# Editing a nanobody against a Streptomyces plasmid stabilization protein

The target was a Streptomyces plasmid stabilization protein, possibly a single domain of it: MHGPTSPARPRSRIVWETAALEAAARFLRDDLAGVRLLVESADLLPCGPRPAGTAAYGSPDVRRMHAGRYRLLYRVTAEGDTGGTAITVLHVGRIA

The starting nanobody, numbered sequentially along its chain like the target, was: EVQLVESGGGLVQAGGSLRLSCVASGIIFGNSYMAWYRQPPGNERDWVATISRSIIDYADSVKGRFTVSRDNAKNTLYLQMNSLEPEDTATYYCWDLLNAIWGQGTLVTVSS

Folding the sequences together gives this model.
């Protein structure tokens, strides 16, 4: 669970697709605390891409995570040359 | 290290104007999703505006009076506040979505 510090790759260990960013930004108007939790939870994924309570979603490299009232879909990519993990956030939705 | 520093607050009479600045360091500013919030004395922090790459959205209470802009060369987000009212009195904060951080805030006091 607790690995080394963040991966050494210089550009990014987590990238958000535009649709996911737009969705998260839209919720800022009425749920800052929830969006903050969502982003902070996502930031842990490069160091622990399969936390308890997450599930595979469709393909082996896509997973679903719940953070408070939000569902996040993300892809896990192993960066074979460096041994690092890249996370791509694909979708964010409000669960209820 | 990511930091946000707000400035430009002060005391102004009703009907006046102020421009707030939020200087960001340690982030790539041009694609940042950022927001302004304000906290009136004794109240919860309220959303004021959000700026994305192509869309700017405002709270109904400030539409037409407040304008968000950014200067990517200076890593600075602005809030131009016109036609200020006593109800606009608050500490104003900028927020960065992806880094999930606040600035320290800048106090705006609007007197009647």
């Amino acid at each position: 669970m607790h690995g080394p510090t963040s991966p050494a790759r210089p550009r990014s260990r987590i990238v958000w697709e535009t649709a996911a960013l737009e969705a998260a930004a839209r919720f800022l108007r009425d749920d800052l605390a929830g969006v903050r939790l969502l982003v902070e939870s996502a930031d842990l994924l490069p160091c622990g891409p399969r936390p308890a309570g997450t599930a595979a979603y469709g393909s082996p490299d896509v997973r679903r995570m719940h953070a408070g009232r939000y569902r996040l879909l993300y892809r896990v990519t192993a960066e074979g040359d460096t041994g690092g993990t890249a996370i791509t956030v694909l979708h964010v939705g409000r669960i209820a | 290290e990511v930091q946000l520093v707000e400035s430009g607050g002060g005391l102004v009479q009703a009907g006046g104007s102020l421009r707030l600045s939020c200087v960001a360091s340690g982030i790539i500013f041009g694609n940042s999703y950022m927001a302004w919030y304000r906290q009136p004395p004794g109240n919860e922090r309220d959303w004021v505006a959000t700026i994305s790459r192509s869309i700017i959205d405002y709270a109904d209470s400030v539409k037409g009076r407040f304008t968000v802009s950014r200067d990517n060369a200076k890593n600075t987000l602005y809030l131009q506040m016109n036609s200020l009212e006593p109800e606009d009195t608050a500490t104003y904060y900028c927020w960065d979505l992806l880094n999930a951080i606040w600035g320290q805030g800048t106090l705006v006091t609007v007197s009647s």

Every structure here was modelled, and every outcome was predicted from those models rather than measured.

## p.Tyr33Phe and p.Arg53Gly

We began with two binder edits. Tyr33, in CDR1, lay against target Leu21, Glu22 and Ala25 and hydrogen-bonded to Glu22, while Arg53, in CDR2, hydrogen-bonded to target Thr18. When both were replaced, predicted binding went down sharply, and the starting design remained our incumbent, the best so far. The complex could not be modelled reliably. Each edit removed a hydrogen-bonding group, but we could not divide the blame.

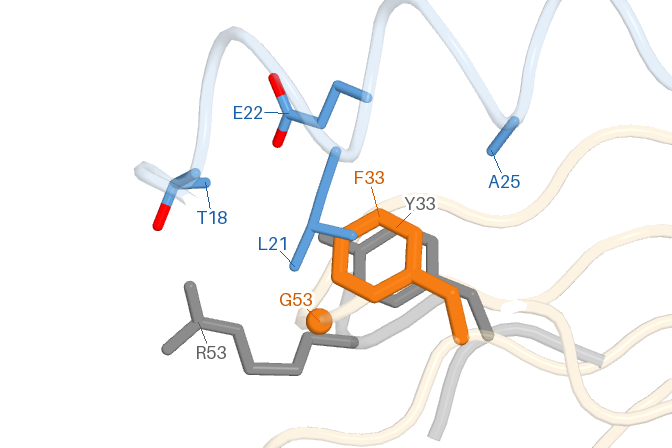
Binder edits p.Tyr33Phe and p.Arg53Gly near target Thr18, Leu21, Glu22 and Ala25, with old side chains gray, new ones orange and target residues blue. Dashes in these pictures mark polar contacts in a single prediction; only those that persist from model to model count as bonds in the text.

## p.Ser52Glu and p.Arg53Gly

Here p.Arg53Gly came with an edit to its CDR2 neighbor Ser52, which grazed target Glu22. The computed verdict was strongly destabilizing for binding, with no dependable placement of the binder. A new carboxylate might have repelled Glu22, although removing Arg53 could also have been responsible.

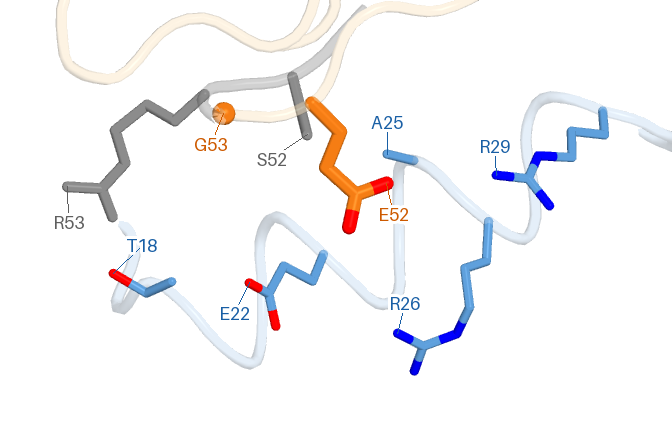
Edits p.Ser52Glu and p.Arg53Gly near target Thr18, Glu22 and Arg26.

## p.Phe29Ser and p.Ala100Glu

Binder Phe29, in CDR1, had no lasting contact with the target, and Ala100, in CDR3, only brushed target Arg36 and Glu40. Applied to the incumbent, the pair heavily disfavored predicted binding and left the binder's position uncertain. Perhaps glutamate sat badly beside Glu40, or perhaps Phe29 had supported its own loop.

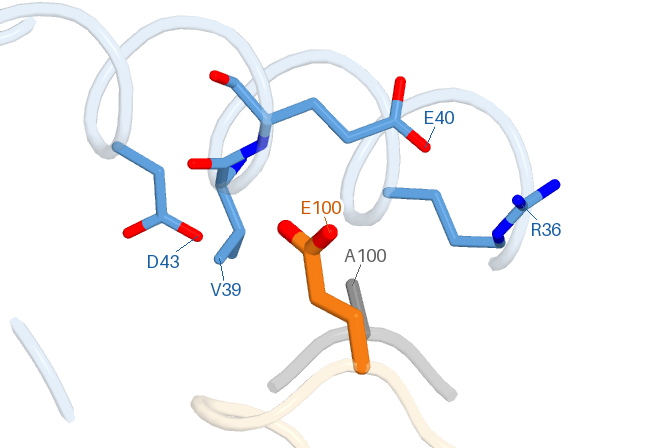
Edit p.Ala100Glu near target Arg36, Glu40 and Asp43.

## p.Asp57Gln

Now consider a single edit to binder Asp57, which formed a salt bridge from CDR2 to target Arg29. With glutamine introduced, the predicted affinity fell. The bridge was gone, and Gln57 merely skimmed target Arg26. A neutral amide apparently could not stand in for the negative charge.

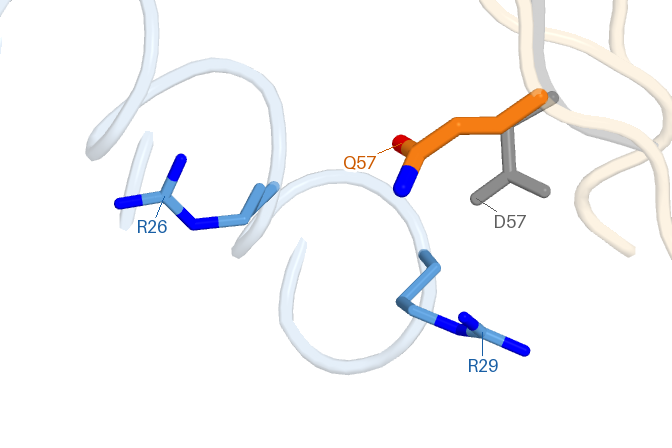
Edit p.Asp57Gln with target Arg26 and Arg29.

## p.Ser52Gly and p.Ala100Val

This round returned to two light contacts, binder Ser52 by target Glu22 and binder Ala100 by target Arg36 and Glu40. With these edits, the binder's modelled hold tightened, and both entered the incumbent.

Val100 nestled against target Arg36, Val39 and Glu40. Gly52 made no persistent contact, and binder Arg53 lost its hydrogen bond to target Thr18. Valine's extra nonpolar bulk was a plausible source of the gain, since even charged side chains offer carbon stems to lean on, but neither edit was tested alone.

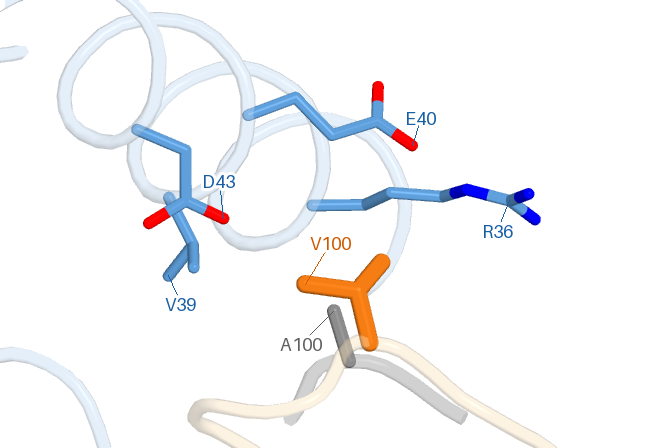
Edit p.Ala100Val with target Arg36, Val39 and Glu40.

## p.Ile55Arg and p.Leu98Asp

Binder Ile55, in CDR2, lightly met target Glu22 and Ala25, while Leu98, in CDR3, rested on Trp16 in a target strand and Leu21 in a helix. When both became charged, predicted binding dropped steeply, and no trustworthy complex emerged. Burying a short carboxylate against nonpolar residues would be costly, though the arginine may have contributed.

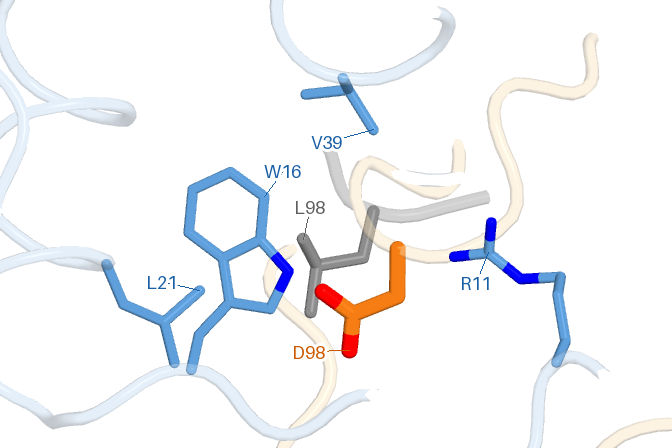
Edit p.Leu98Asp near target Trp16 and Leu21.

## p.Leu98Ile

Next, binder Leu98 alone was changed, on that same Trp16 and Leu21 patch. The computed verdict was roughly neutral, so leucine stayed. Ile98 reached both target residues, suggesting that the patch accepted different branching in a side chain of the same size.

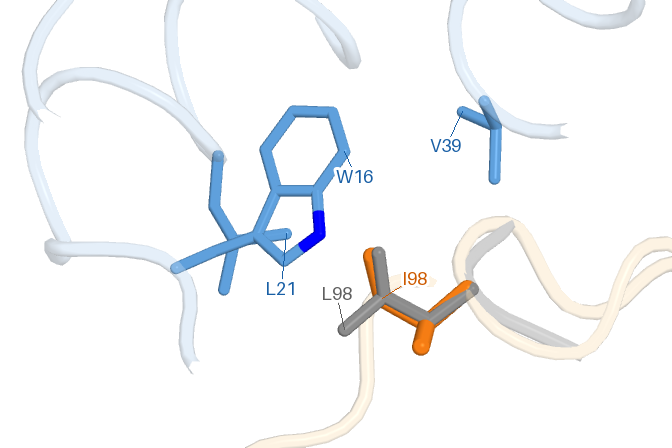
Edit p.Leu98Ile with target Trp16, Leu21 and Val39.

## p.Thr50Asp and p.Leu98Phe

Binder Thr50, in CDR2, made glancing contact with target Ala25 and Leu28, and Leu98 still covered Trp16 and Leu21. Applied to the incumbent, these edits strongly disfavored predicted binding. The models gave no secure arrangement. Aspartate may have been stranded beside nonpolar residues, or the rigid phenyl ring may have fitted poorly.

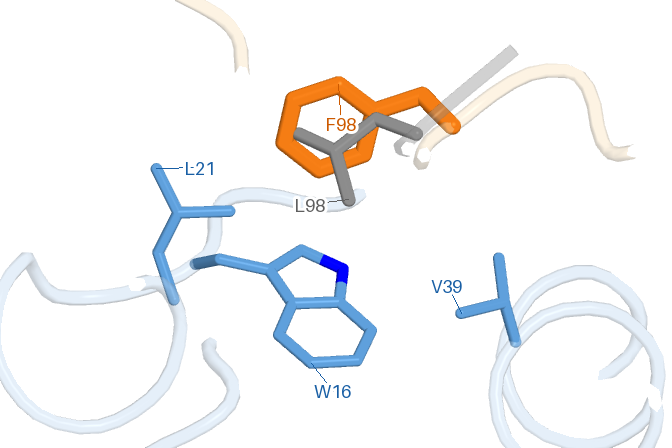
Edit p.Leu98Phe near target Trp16, Leu21 and Val39.

## p.Asp57Ala

We came back to the salt bridge between binder Asp57 and target Arg29. With alanine introduced, the computed affinity declined. Ala57 made no sustained contact, and binder Trp47 lost touch with target Leu28, although Arg53 regained its bond to target Thr18. Two neutral replacements had now fallen short, which pointed to the charge itself.

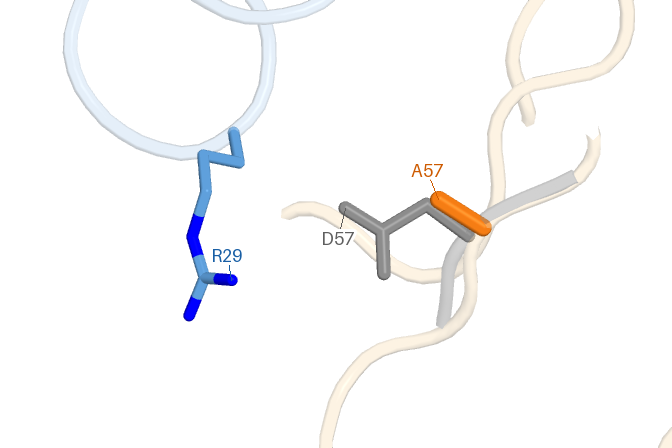
Edit p.Asp57Ala with target Arg29.

## p.Leu98Ser

This round put a small polar residue where binder Leu98 met target Trp16 and Leu21. The predicted hold loosened greatly, and the binder found no convincing position. Because this edit came alone, it showed that position 98 mattered in the models. Serine was probably too short to cover the patch.

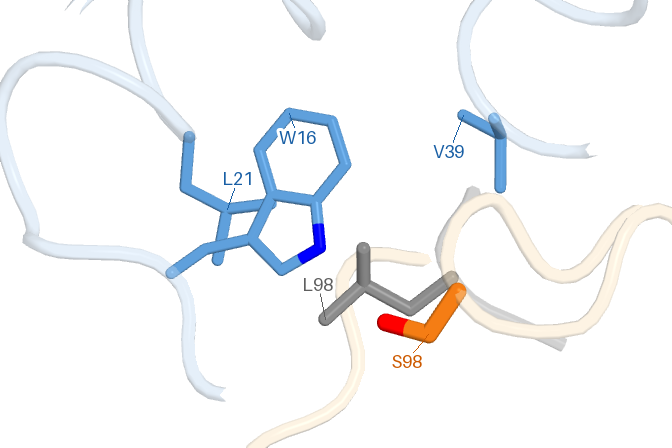
Edit p.Leu98Ser near target Trp16 and Leu21.

## p.Trp95Phe

Binder Trp95, in CDR3, lay against target Leu28 and Leu32. When the ring was made smaller, predicted binding went up, and Phe95 joined the incumbent. It kept only the Leu32 contact, while binder Leu97 picked up target Ala24. The smaller ring may have let the loop settle more comfortably, though the contacts alone did not establish why.

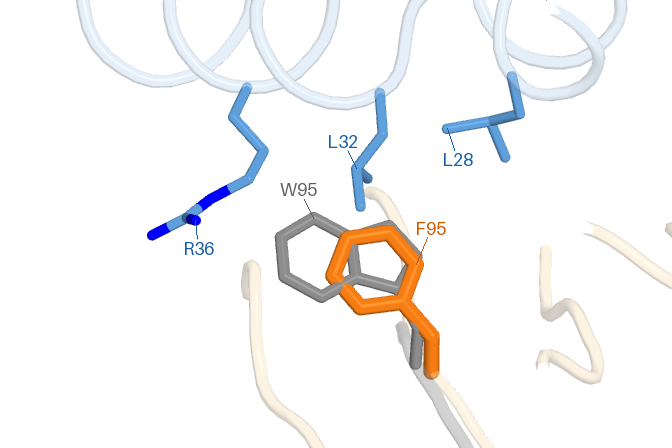
Edit p.Trp95Phe with target Leu28, Leu32 and Arg36.

## p.Ser54Lys

Back in CDR2, binder Ser54 hydrogen-bonded to target Glu22. The computed verdict on lysine was stabilizing, and it was carried forward.

Notice how it interacted. Lys54 lay along Glu22 and made a backbone hydrogen bond to it. Binder Ile55 also gained a backbone bond to Glu22, along with contact with target Ala25. A positive charge may have suited this acidic spot, but no salt bridge appeared, so a better-seated loop seemed the likelier reason.

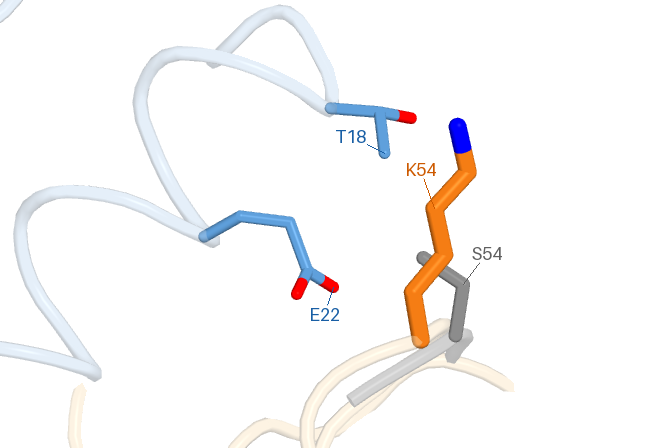
Edit p.Ser54Lys with target Thr18 and Glu22.

## p.Asn99Thr

Binder Asn99 sat in CDR3 without consistently touching the target. Applied to the incumbent, threonine was about neutral for predicted binding and was not kept. Thr99 stayed clear of the target too, which presumably left little to gain or lose.

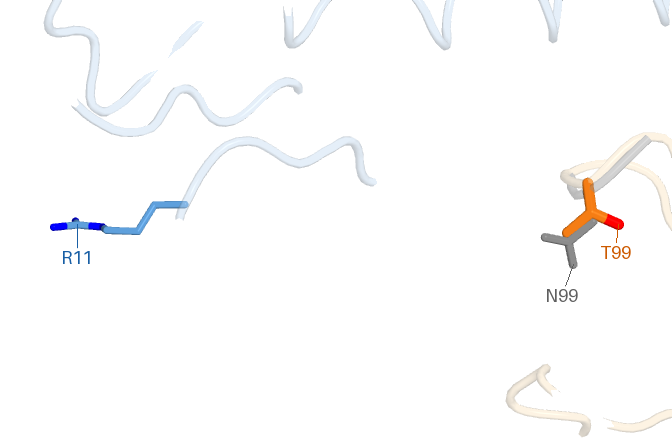
Edit p.Asn99Thr with target Arg11.

## p.Tyr33Arg and p.Tyr58Asn

Binder Tyr33 covered target Leu21, Glu22 and Ala25 and hydrogen-bonded to Glu22, while Tyr58, in CDR2, grazed target Arg29. With both edits introduced, the predicted affinity fell.

Arg33 still reached Leu21 and Ala25 and formed a salt bridge with Glu22, and Asn58 still grazed Arg29. However, binder Lys54 and Ile55 lost their backbone bonds to Glu22, and Lys54 no longer lay along it. The new bridge may have competed with CDR2 for that glutamate, although an effect of Asn58 could not be excluded.

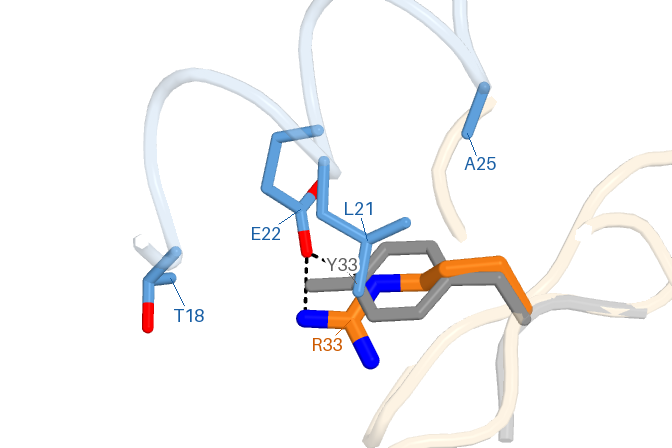
Edit p.Tyr33Arg with target Leu21, Glu22 and Ala25.

## p.Arg53Lys and p.Leu98Gln

By now binder Arg53 hydrogen-bonded to target Thr18 and made a backbone bond to Glu22, while Leu98 remained on Trp16 and Leu21. With these edits, the modelled hold was essentially unchanged, and the incumbent stood.

Lys53 only brushed Thr18 and Glu22, and Gln98 kept Leu21 but not Trp16. The contacts did not explain why those losses cost so little. Perhaps lysine preserved a useful charge, and glutamine, unlike serine, was long enough to cover part of the patch.

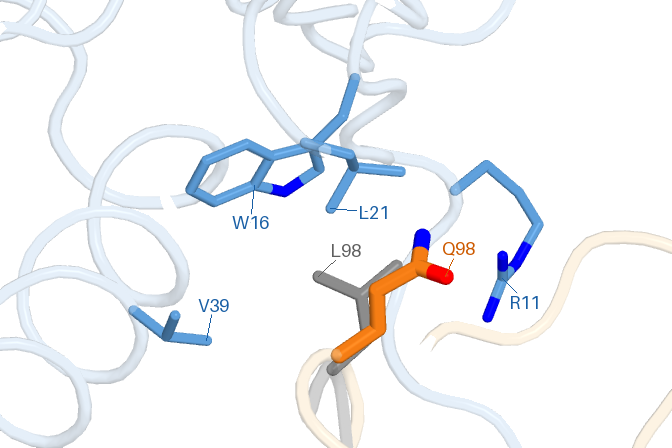
Edit p.Leu98Gln with target Trp16, Leu21 and Val39.

## p.Phe95Ser

Binder Phe95 rested on target Leu32. When serine took its place, predicted binding went down sharply, and the complex became too uncertain to interpret. Shrinking tryptophan to phenylalanine had helped, but removing the ring altogether probably left a gap at a nonpolar part of the interface.

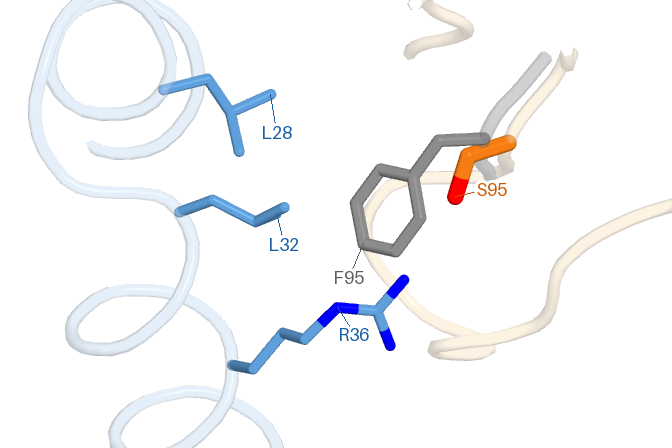
Edit p.Phe95Ser near target Leu28 and Leu32.

## p.Arg53Phe and p.Leu98Met

Again the edits fell on binder Arg53, bonded to target Thr18 and Glu22, and Leu98, on target Trp16 and Leu21. The computed verdict was destabilizing.

Met98 kept both contacts and added target Val39. Phe53, however, had no stable contact, binder Lys54 and Ile55 lost their backbone bonds to Glu22, and Lys54 stopped resting on it. That suggested a disturbed CDR2, though the paired edits left the cause open.

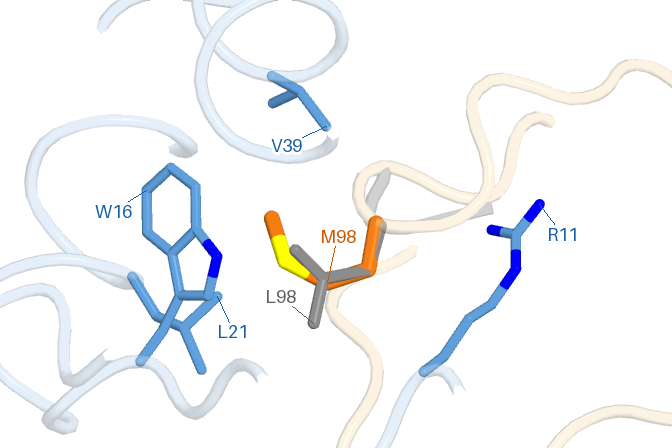
Edit p.Leu98Met with target Trp16, Leu21 and Val39.

## The resulting design and what the target wanted

The best design carried p.Ser52Gly, p.Ser54Lys, p.Trp95Phe and p.Ala100Val. Its predicted binding was far better than at the start, and its interface was modelled with confidence.

Its sequence was: EVQLVESGGGLVQAGGSLRLSCVASGIIFGNSYMAWYRQPPGNERDWVATIGRKIIDYADSVKGRFTVSRDNAKNTLYLQMNSLEPEDTATYYCFDLLNVIWGQGTLVTVSS

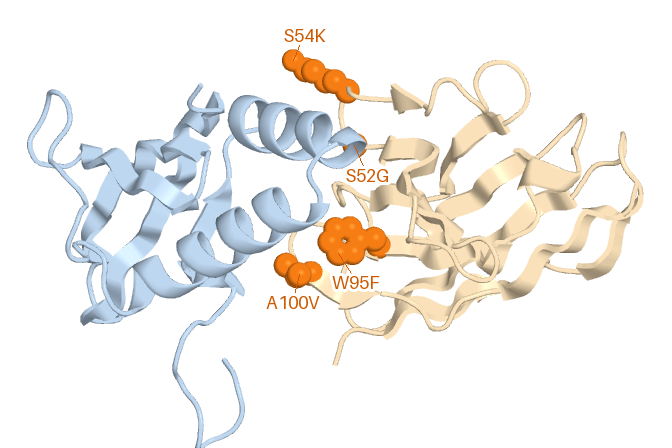
The whole final complex, with the target pale blue, the binder pale orange and side chains that differ from the start as orange spheres.

So what did the predictions favor? On the target's largely helical face, they favored well-sized nonpolar side chains from CDR3: Phe95 on Leu32, leucine or isoleucine at 98 on Trp16 and Leu21, and Val100, introduced with Gly52, against Arg36, Val39 and Glu40. Binder Leu97 covered target Ala24, Ala25, Leu28 and Val39, and framework residues Tyr37, Trp47 and Trp102 gathered around target Leu28, Arg29 and Leu32, although these positions were never edited.

Among polar contacts, the predictions favored a negative charge at binder position 57 facing target Arg29. They also favored keeping target Glu22 engaged by binder Tyr33 and by backbone bonds from the CDR2 stretch of Arg53, Lys54 and Ile55.

They argued against serine at binder positions 95 or 98 and against neutralizing Asp57. Less certainly, because those edits came in pairs, they discouraged glycine or phenylalanine at 53, new acids at 50, 52, 98 or 100, and a salt bridge to Glu22 gained at the expense of the CDR2 backbone bonds.